# An antibody Fv against a Bacteroidales winged helix-turn-helix protein

A tryptophan stands out in a loop of this binding site, among mostly polar and charged side chains. It belongs to the target, a winged helix-turn-helix domain-containing protein from Bacteroidales.

Target sequence: MDKNRIGQNAGILWHVMDSNRDNRVWNMEDLRQASGLNEPDFYAAIGWLARENKVDFGEDGITHRDTVGLLVEFFH

Starting antibody Fv: VH: QVQLQESGPGLVKPSQTLSLTCSFSGFSLSDSSIQVGWIRQPSGKGLEWLAYIFGNDEKGYNPSLKSRLTISKDTSKNQVSLKITSVTAADTAVYFCARRVLLGDAYWGQGTLVTVSS VL: DIQMTQSTSSLSASVGDRVTITCRASQRITKLVAWYQQKPGKAVKLLIYYADTLQSGVPSRFSGSGSGTDYTLTISSLQQEDFATYFCQQSLRLPFTFGQGTKLEIK

The two are predicted to dock like this:
Amino acid sequence: MDKNRIGQNAGILWHVMDSNRDNRVWNMEDLRQASGLNEPDFYAAIGWLARENKVDFGEDGITHRDTVGLLVEFFH
Amino acid sequence: QVQLQESGPGLVKPSQTLSLTCSFSGFSLSDSSIQVGWIRQPSGKGLEWLAYIFGNDEKGYNPSLKSRLTISKDTSKNQVSLKITSVTAADTAVYFCARRVLLGDAYWGQGTLVTVSS
Amino acid sequence: DIQMTQSTSSLSASVGDRVTITCRASQRITKLVAWYQQKPGKAVKLLIYYADTLQSGVPSRFSGSGSGTDYTLTISSLQQEDFATYFCQQSLRLPFTFGQGTKLEIK
Repeated sequence: MDKNRIGQNAGILWHVMDSNRDNRVWNMEDLRQASGLNEPDFYAAIGWLARENKVDFGEDGITHRDTVGLLVEFFH
Repeated sequence: QVQLQESGPGLVKPSQTLSLTCSFSGFSLSDSSIQVGWIRQPSGKGLEWLAYIFGNDEKGYNPSLKSRLTISKDTSKNQVSLKITSVTAADTAVYFCARRVLLGDAYWGQGTLVTVSS
Repeated sequence: DIQMTQSTSSLSASVGDRVTITCRASQRITKLVAWYQQKPGKAVKLLIYYADTLQSGVPSRFSGSGSGTDYTLTISSLQQEDFATYFCQQSLRLPFTFGQGTKLEIK
């Protein structure tokens, strides 16, 4: 695991979410499957996007499963 | 170049365990971003996804078959194995292994026929 | 399970024709669709992933499109080597289900 790998995987996640903008909130496991990444690579990339303030996290109010979504550049 | 090849017993009796091996070259499961999976196709029928395994040993199974399936790997031998317990005639199929790259099964083996018969 | 339905089981066409094969998901699948080509005696070939991204080495006459539940594979000018069976697959949730297949035959 190195910074280049994490950055590249973060780019993959961002592309998946950006290409599906009408799906603003993702179940975390659904996004992981959509990315094709294994669990450690996925969460490292999620952490990269979170550090860059590109995603936010939540919980599904019905299932209590973890969720993630893009922070849209509405805030400048 | 990426190649995969399945090997199996050809014929298995009902109630026995079917064991399959995928031998591959051109990549290694030491790369945790790569996964290998198994798919089967009964004669004249569609494809059924069975399981995947990542280089870090992370696994996924078809829920309808999960109690009968075991996937494993040997990274040093470039092999992935699948076992199916308690086989019946419904398990007769051509079995494929495939390397999954990102969002698709990009490289497939030629398949191996397994017949379950008395 | 997410079901993938290819309503056409076989399709007759001539070399040079434009061919469209459709696939419908039982629920929205966020473009997580792959298309495969299967010929007897040959390894299955990935054509398209992520609904519309062409796999490396696949001819540009193949293209994919769709969103939500409805997805298509298009061959813009059919070649002799394109007569095969075509499958779609979703990869949003386990099991990664396939469509039943569409066999493309010479007219």

Every structure and binding effect described here is predicted by computation, not measured. Antibody residues are marked HC (heavy chain) or LC (light chain), and unmarked residues are the target's. Numbering is sequential along each chain.

## The light-chain loops around Trp26 and Ala34

What do HC Asn56→His, LC Leu32→Trp and LC Arg93→His do to the starting design?

They are predicted to destabilize the complex. At the start, HC Asn56 rests against Asn38, LC Leu32 touches Ala34, and LC Arg93 forms a salt bridge with Asp30. The candidate has no reliable pose, so its contacts are unknown, although a mostly neutral histidine would probably pair less well with the aspartate.

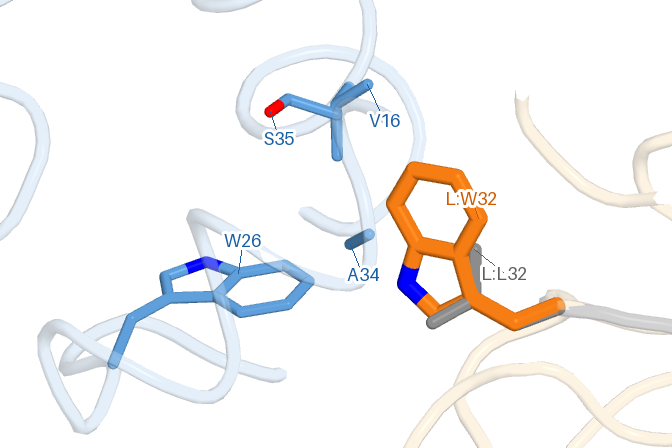
LC Leu32→Trp, overlaid on the earlier pose near Val16, Trp26, Ala34 and Ser35, with the old side chain gray, the new one orange and target residues blue. Each close-up shows one of several predicted models, with close polar atoms joined by dashes; only those that persist from model to model count as bonds in the text.

How do HC Ser32→Gly, HC Asn56→Asp and LC Leu32→Phe compare with the start?

The predicted effect is negative. Glycine lacks the hydroxyl with which HC Ser32 hydrogen-bonds to Arg5, while the other substitutions add charge beside Asn38 and bulk beside Ala34. The modelled complex is too uncertain to show which matters.

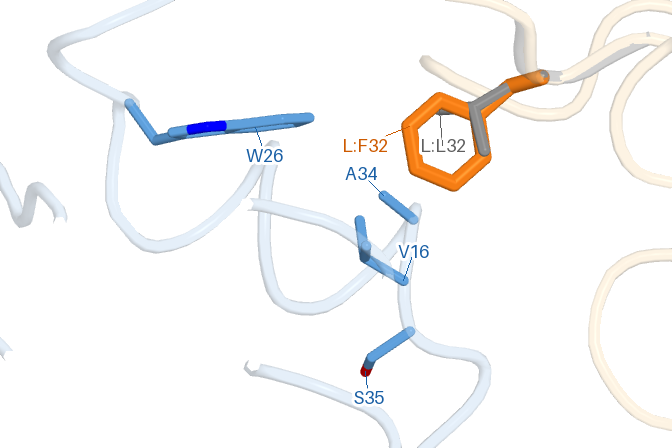
LC Leu32→Phe, overlaid on the earlier pose near Val16, Trp26, Ala34 and Ser35.

What if HC Asn56→Asp and LC Leu32→Phe come with LC Ser91→Thr instead?

This candidate is also predicted to destabilize the complex, leaving the start as the best design so far. LC Ser91 only grazes Gln33, and the new residues cannot be placed with confidence. HC Ser32 is intact here, so suspicion falls on the shared pair, though neither member is tested alone.

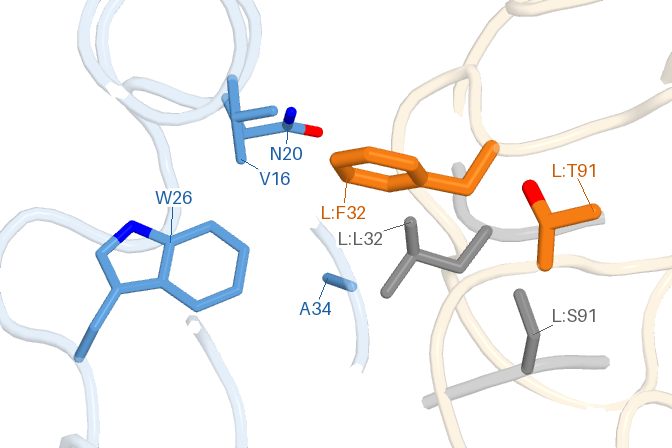
LC Leu32→Phe and LC Ser91→Thr with Val16, Asn20, Trp26 and Ala34.

What follows from HC Ser32→Asn, LC Thr30→Ser and LC Ser91→Thr?

The predicted effect is positive, and all three are carried forward. HC Asn32 keeps the backbone hydrogen bond to Asn38 but gives up the bond to Arg5. LC Thr30 had a backbone bond to Asn20 and touched Asn23 and Trp26, whereas the smaller serine lies against Asn20 and Trp26. LC Thr91 brushes Ala34 as well as Gln33.

Elsewhere, HC Gln35 bonds to the Gly36 backbone, HC Leu102 meets Ile12, and LC Leu94 gains a backbone bond to Gln33. HC Leu103 leaves Ala34, and LC Phe96 leaves Gln33. The benefit may come from this wider resettling.

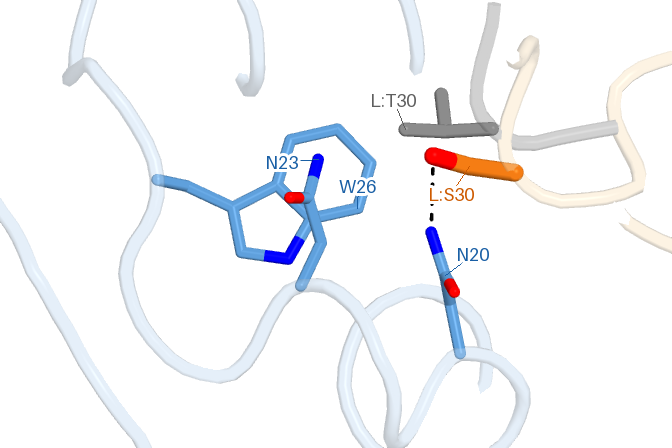
LC Thr30→Ser with Asn20, Asn23 and Trp26.

## The heavy-chain loops around Gly36

How does this new design respond to HC Val36→Ile, HC Leu102→Gly and HC Asp105→Tyr?

The set is predicted to stabilize the complex greatly and joins the best design so far. HC Gly102 trades the leucine's contact with Ile12 for a light touch on Ser35 and Gly36. HC positions 36 and 105 make no lasting target contact before or after.

HC Tyr52 now packs against and hydrogen-bonds to Gln33, and HC Phe54 reaches Gly36, while the recent bonds from HC Gln35 and LC Leu94 disappear. These shifts hardly explain so large a gain. A change in the shape of CDR-H3, the third heavy-chain loop, is one possibility.

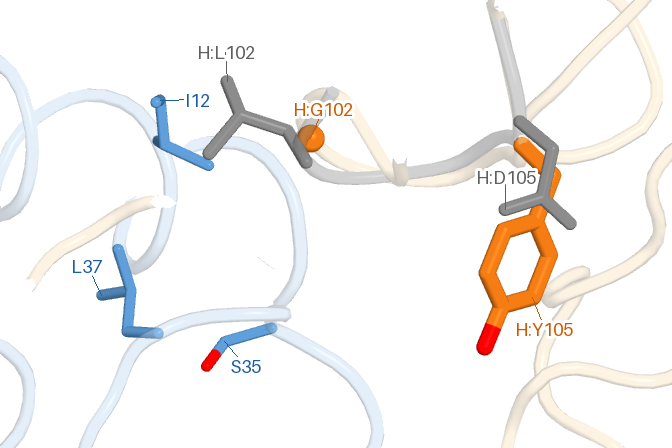
HC Leu102→Gly and HC Asp105→Tyr with Ile12, Ser35 and Leu37.

What comes of HC Asn32→Tyr, HC Phe54→Ile and LC Arg28→His?

Their predicted effect is negative. HC Tyr32 preserves the backbone bond to Asn38. However, the ring of HC Phe54 covered Gly36, Leu37 and Asn38, and isoleucine reaches only Asn38. LC His28 merely skims Asp22, where arginine made a salt bridge. Either loss could contribute.

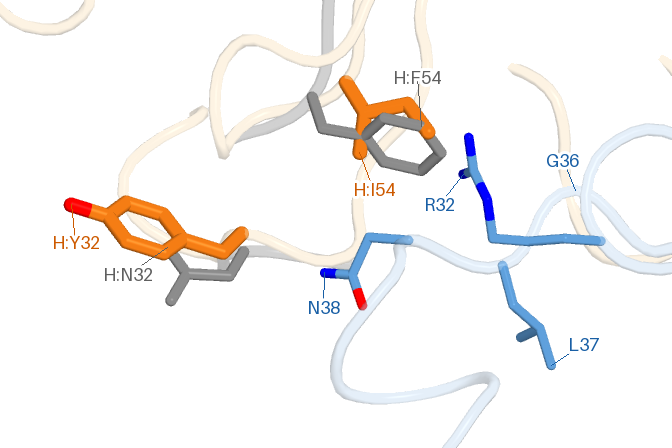
HC Phe54→Ile and HC Asn32→Tyr with Arg32, Gly36, Leu37 and Asn38.

What about HC Arg100→Thr, LC Arg28→Met and LC Leu32→Val?

They are predicted to destabilize the complex severely. HC Arg100 hydrogen-bonds to the backbone of Gln33 and Ala34, near a helix end where carbonyl groups tend to welcome a positive donor. Threonine makes no stable contact there. LC Met28 loses Asp22, and LC Val32 keeps Ala34 but loses Trp26. The damage plausibly accumulates across both chains.

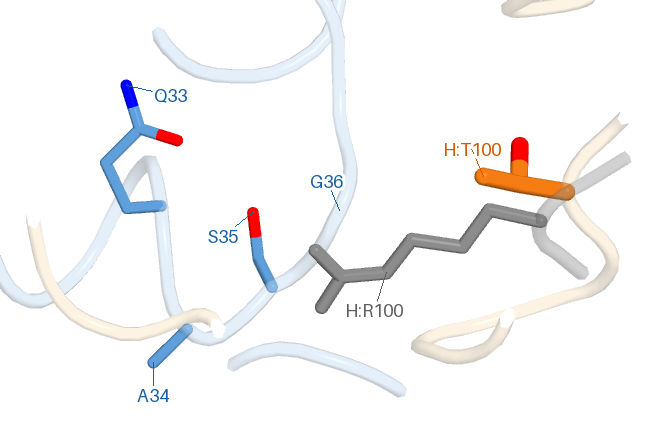
HC Arg100→Thr with Gln33, Ala34, Ser35 and Gly36.

## The helices bearing Val16 and Asp30

Where do LC Tyr50→Ile, LC Leu92→Phe and LC Arg93→Lys lead?

The predicted effect is negative. LC Tyr50 bonds to the Val16 backbone and lies against Val16 and Ser19, while isoleucine touches only His15. LC Phe92 firms up a faint contact with Trp26, and LC Lys93 retains the Asp30 salt bridge. The missing tyrosine is therefore a likely cause, though HC Tyr52 also loses Gln33.

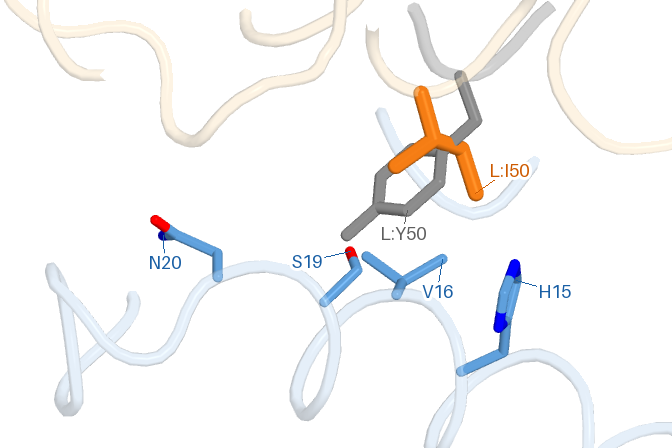
LC Tyr50→Ile with His15, Val16, Ser19 and Asn20.

## Gln33 and the site's arginines

How does a candidate with HC Tyr52→Trp, HC Glu58→Asn and LC Leu92→Thr fare?

Its predicted effect is strongly negative. HC Glu58 forms a salt bridge with Arg32 and a hydrogen bond to the Glu39 backbone, despite the like charge nearby. Neutral asparagine cannot make that bridge, and tryptophan lacks the hydroxyl that HC Tyr52 offers Gln33. LC Leu92 had only glancing contacts. No trustworthy pose emerges, so blaming the heavy chain is an inference.

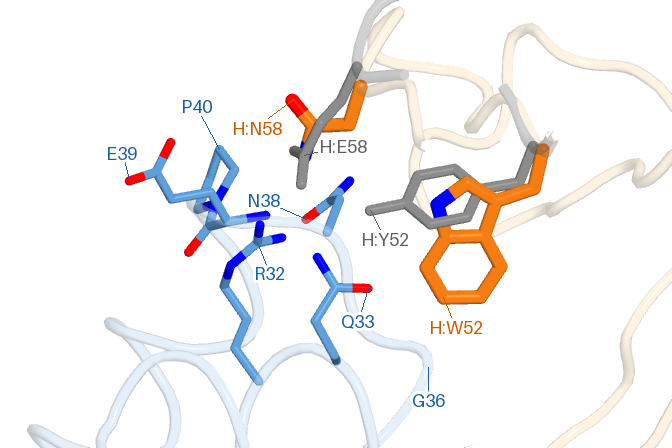
HC Glu58→Asn and HC Tyr52→Trp, overlaid on the earlier pose near Arg32, Gln33, Asn38 and Glu39.

What happens with HC Asp31→Glu, HC Ser33→Glu and HC Arg100→Leu?

Together they are predicted to destabilize the complex. The salt bridge to Arg5 passes from HC position 31 to HC Glu33, where serine made little contact. HC Leu100 still touches Gly36, but its hydrocarbon side chain cannot bond to the Gln33 and Ala34 backbone. That loss, along with HC Tyr52 releasing Gln33, may explain the result.

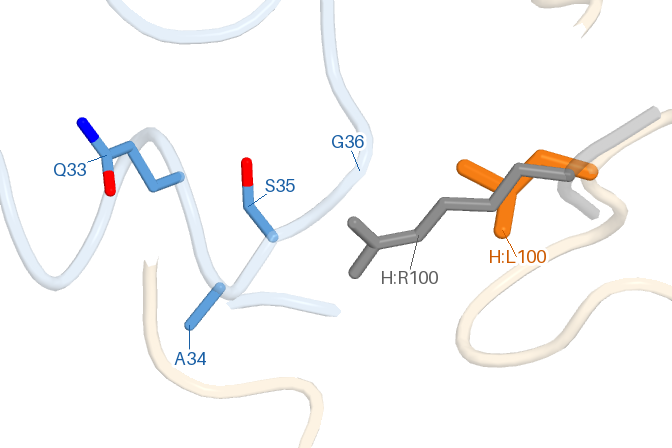
HC Arg100→Leu with Gln33, Ala34, Ser35 and Gly36.

And with HC Glu58→Ile, HC Leu103→Ile and LC Leu94→Gln?

A large destabilization is predicted. The original residues contact Arg32, Ser35 and Gln33 respectively, and the candidate's arrangement is unresolved. Removing the charge that pairs with Arg32 is again a plausible cause.

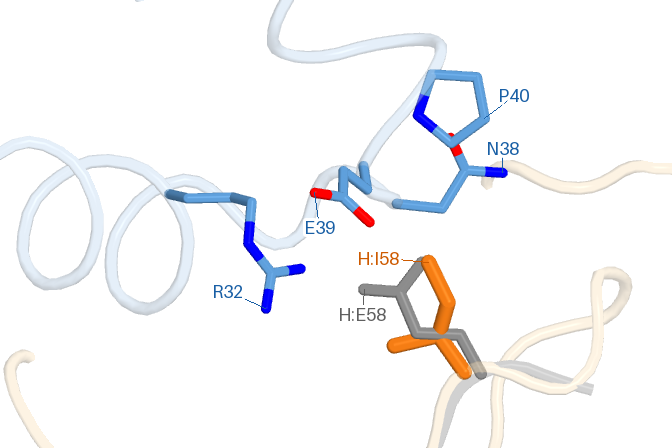
HC Glu58→Ile, overlaid on the earlier pose near Arg32, Asn38, Glu39 and Pro40.

What is the effect of HC Tyr52→Ile, HC Arg100→Tyr and LC Leu32→Asp?

It is predicted to be sharply negative. The heavy-chain substitutions replace side chains that hydrogen-bond to Gln33, and LC Asp32 puts a charge where leucine lay against Trp26 and Ala34. Burying a charge is generally costly, but there is no dependable pose to confirm that here.

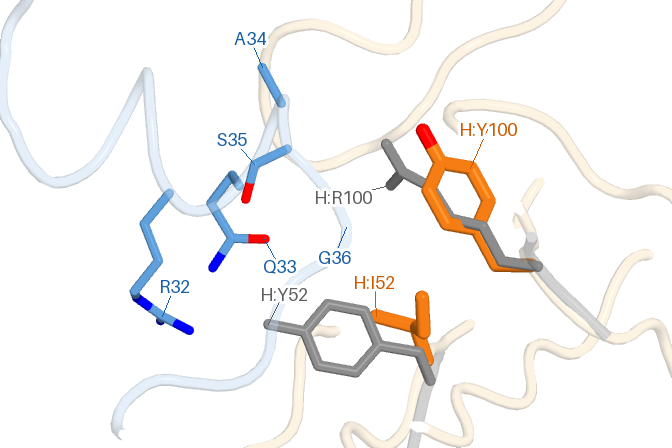
HC Arg100→Tyr and HC Tyr52→Ile, overlaid on the earlier pose along Arg32 to Gly36.

## The loop around Asn38

What do HC Asn32→Leu, HC Glu58→Asn and LC Arg28→Asn bring?

They are predicted to destabilize the complex substantially. Leucine could in principle keep the backbone bond from HC position 32 to Asn38, but the asparagines remove the charged partners of Arg32 and Asp22. Those losses seem the likelier explanation, although the new contacts cannot be determined.

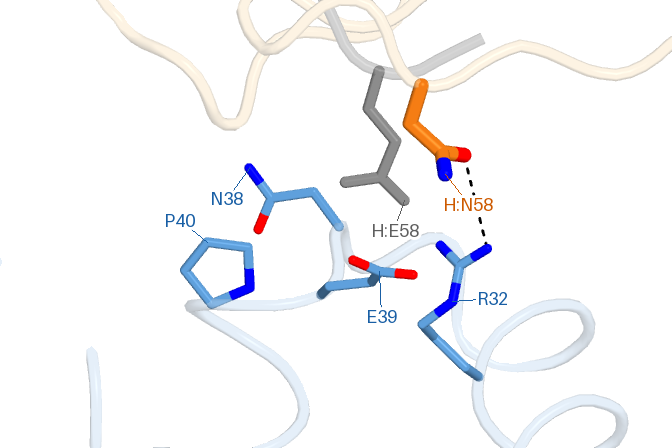
HC Glu58→Asn with Arg32, Asn38, Glu39 and Pro40.

How do HC Phe54→Tyr, HC Asn56→Asp and LC Arg93→Leu perform?

The predicted effect is large and negative. Leucine cannot replace the LC Arg93 salt bridge to Asp30. HC Asp56 also brings an acid to the Asn38 contact, close to the acidic Glu39. Either could hurt, but the antibody's placement is too uncertain to tell.

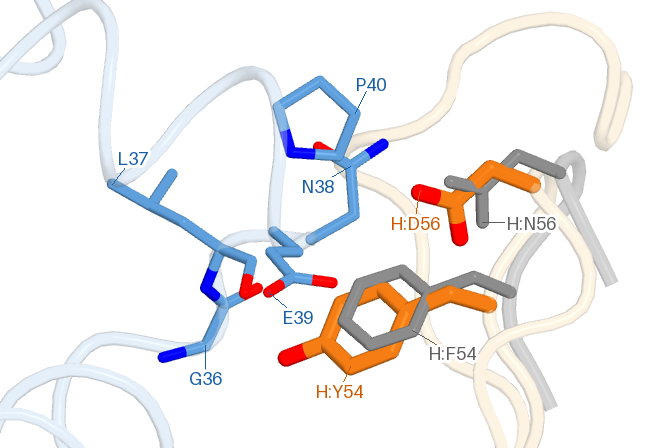
HC Phe54→Tyr and HC Asn56→Asp, overlaid on the earlier pose along Gly36 to Pro40.

What if HC Phe54→Tyr and HC Asn56→Asp accompany LC Leu32→Phe?

This set is predicted to destabilize the complex too, though less severely, which hints that keeping LC Arg93 matters. HC Tyr54 keeps the ring's packing and adds a bond to the Gly36 backbone. HC Asp56 hydrogen-bonds to Asn38, where asparagine simply packed, and LC Phe32 adds Val16 to the leucine's contacts. HC Tyr52 and HC Glu58 lose some packing, but the contacts do not clearly explain the outcome.

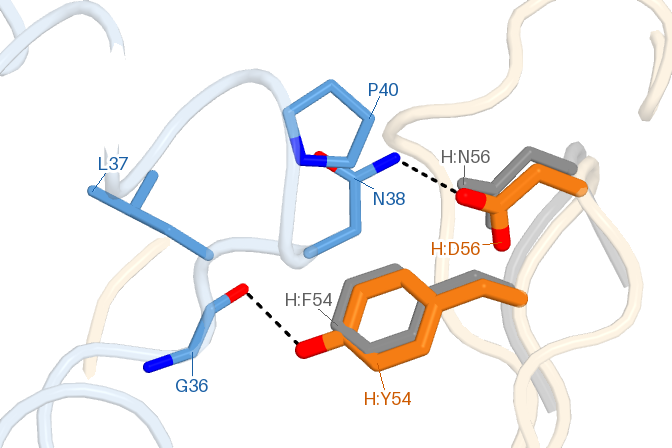
HC Phe54→Tyr and HC Asn56→Asp with Gly36, Leu37, Asn38 and Pro40.

## The whole interface

The best design overall carries HC Ser32→Asn, HC Val36→Ile, HC Leu102→Gly, HC Asp105→Tyr, LC Thr30→Ser and LC Ser91→Thr. It is predicted to form a far more stable complex than the start, and its interface is modelled with moderate confidence.

Final sequence: VH: QVQLQESGPGLVKPSQTLSLTCSFSGFSLSDNSIQIGWIRQPSGKGLEWLAYIFGNDEKGYNPSLKSRLTISKDTSKNQVSLKITSVTAADTAVYFCARRVGLGYAYWGQGTLVTVSS VL: DIQMTQSTSSLSASVGDRVTITCRASQRISKLVAWYQQKPGKAVKLLIYYADTLQSGVPSRFSGSGSGTDYTLTISSLQQEDFATYFCQQTLRLPFTFGQGTKLEIK

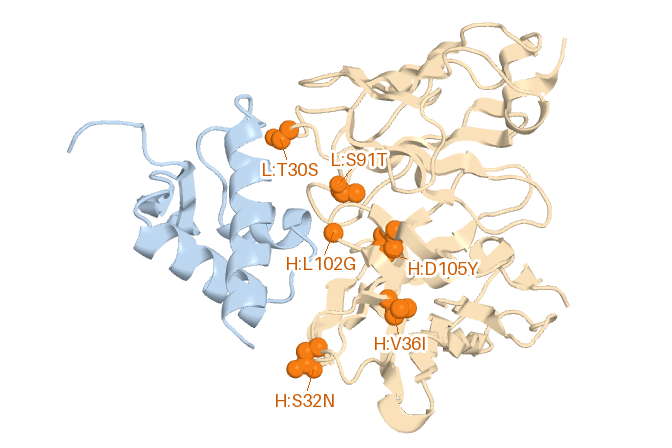
The final complex, with the target pale blue, the antibody pale orange and side chains that differ from the start as orange spheres.

What does this target want from a binder?

Because substitutions come in groups, each position's preference is inferred. The predictions favor complementary charges: HC Glu58 for Arg32, LC Arg28 for Asp22, a positive side chain at LC position 93 for Asp30, and perhaps an acid near Arg5. They favor hydrogen-bond donors at HC Arg100 and HC Tyr52 around Gln33, and at LC Tyr50 beside Val16. Nonpolar packing comes from HC Phe54 over Gly36 to Asn38 and LC Leu32 against Trp26 and Ala34. HC Gly102 is favored in company with HC Ile36 and HC Tyr105.

The predictions disfavor combinations that neutralize the charged positions, replace interface rings with isoleucine, put aspartate at HC position 56 or exchange LC Leu32, even when new hydrogen bonds appear.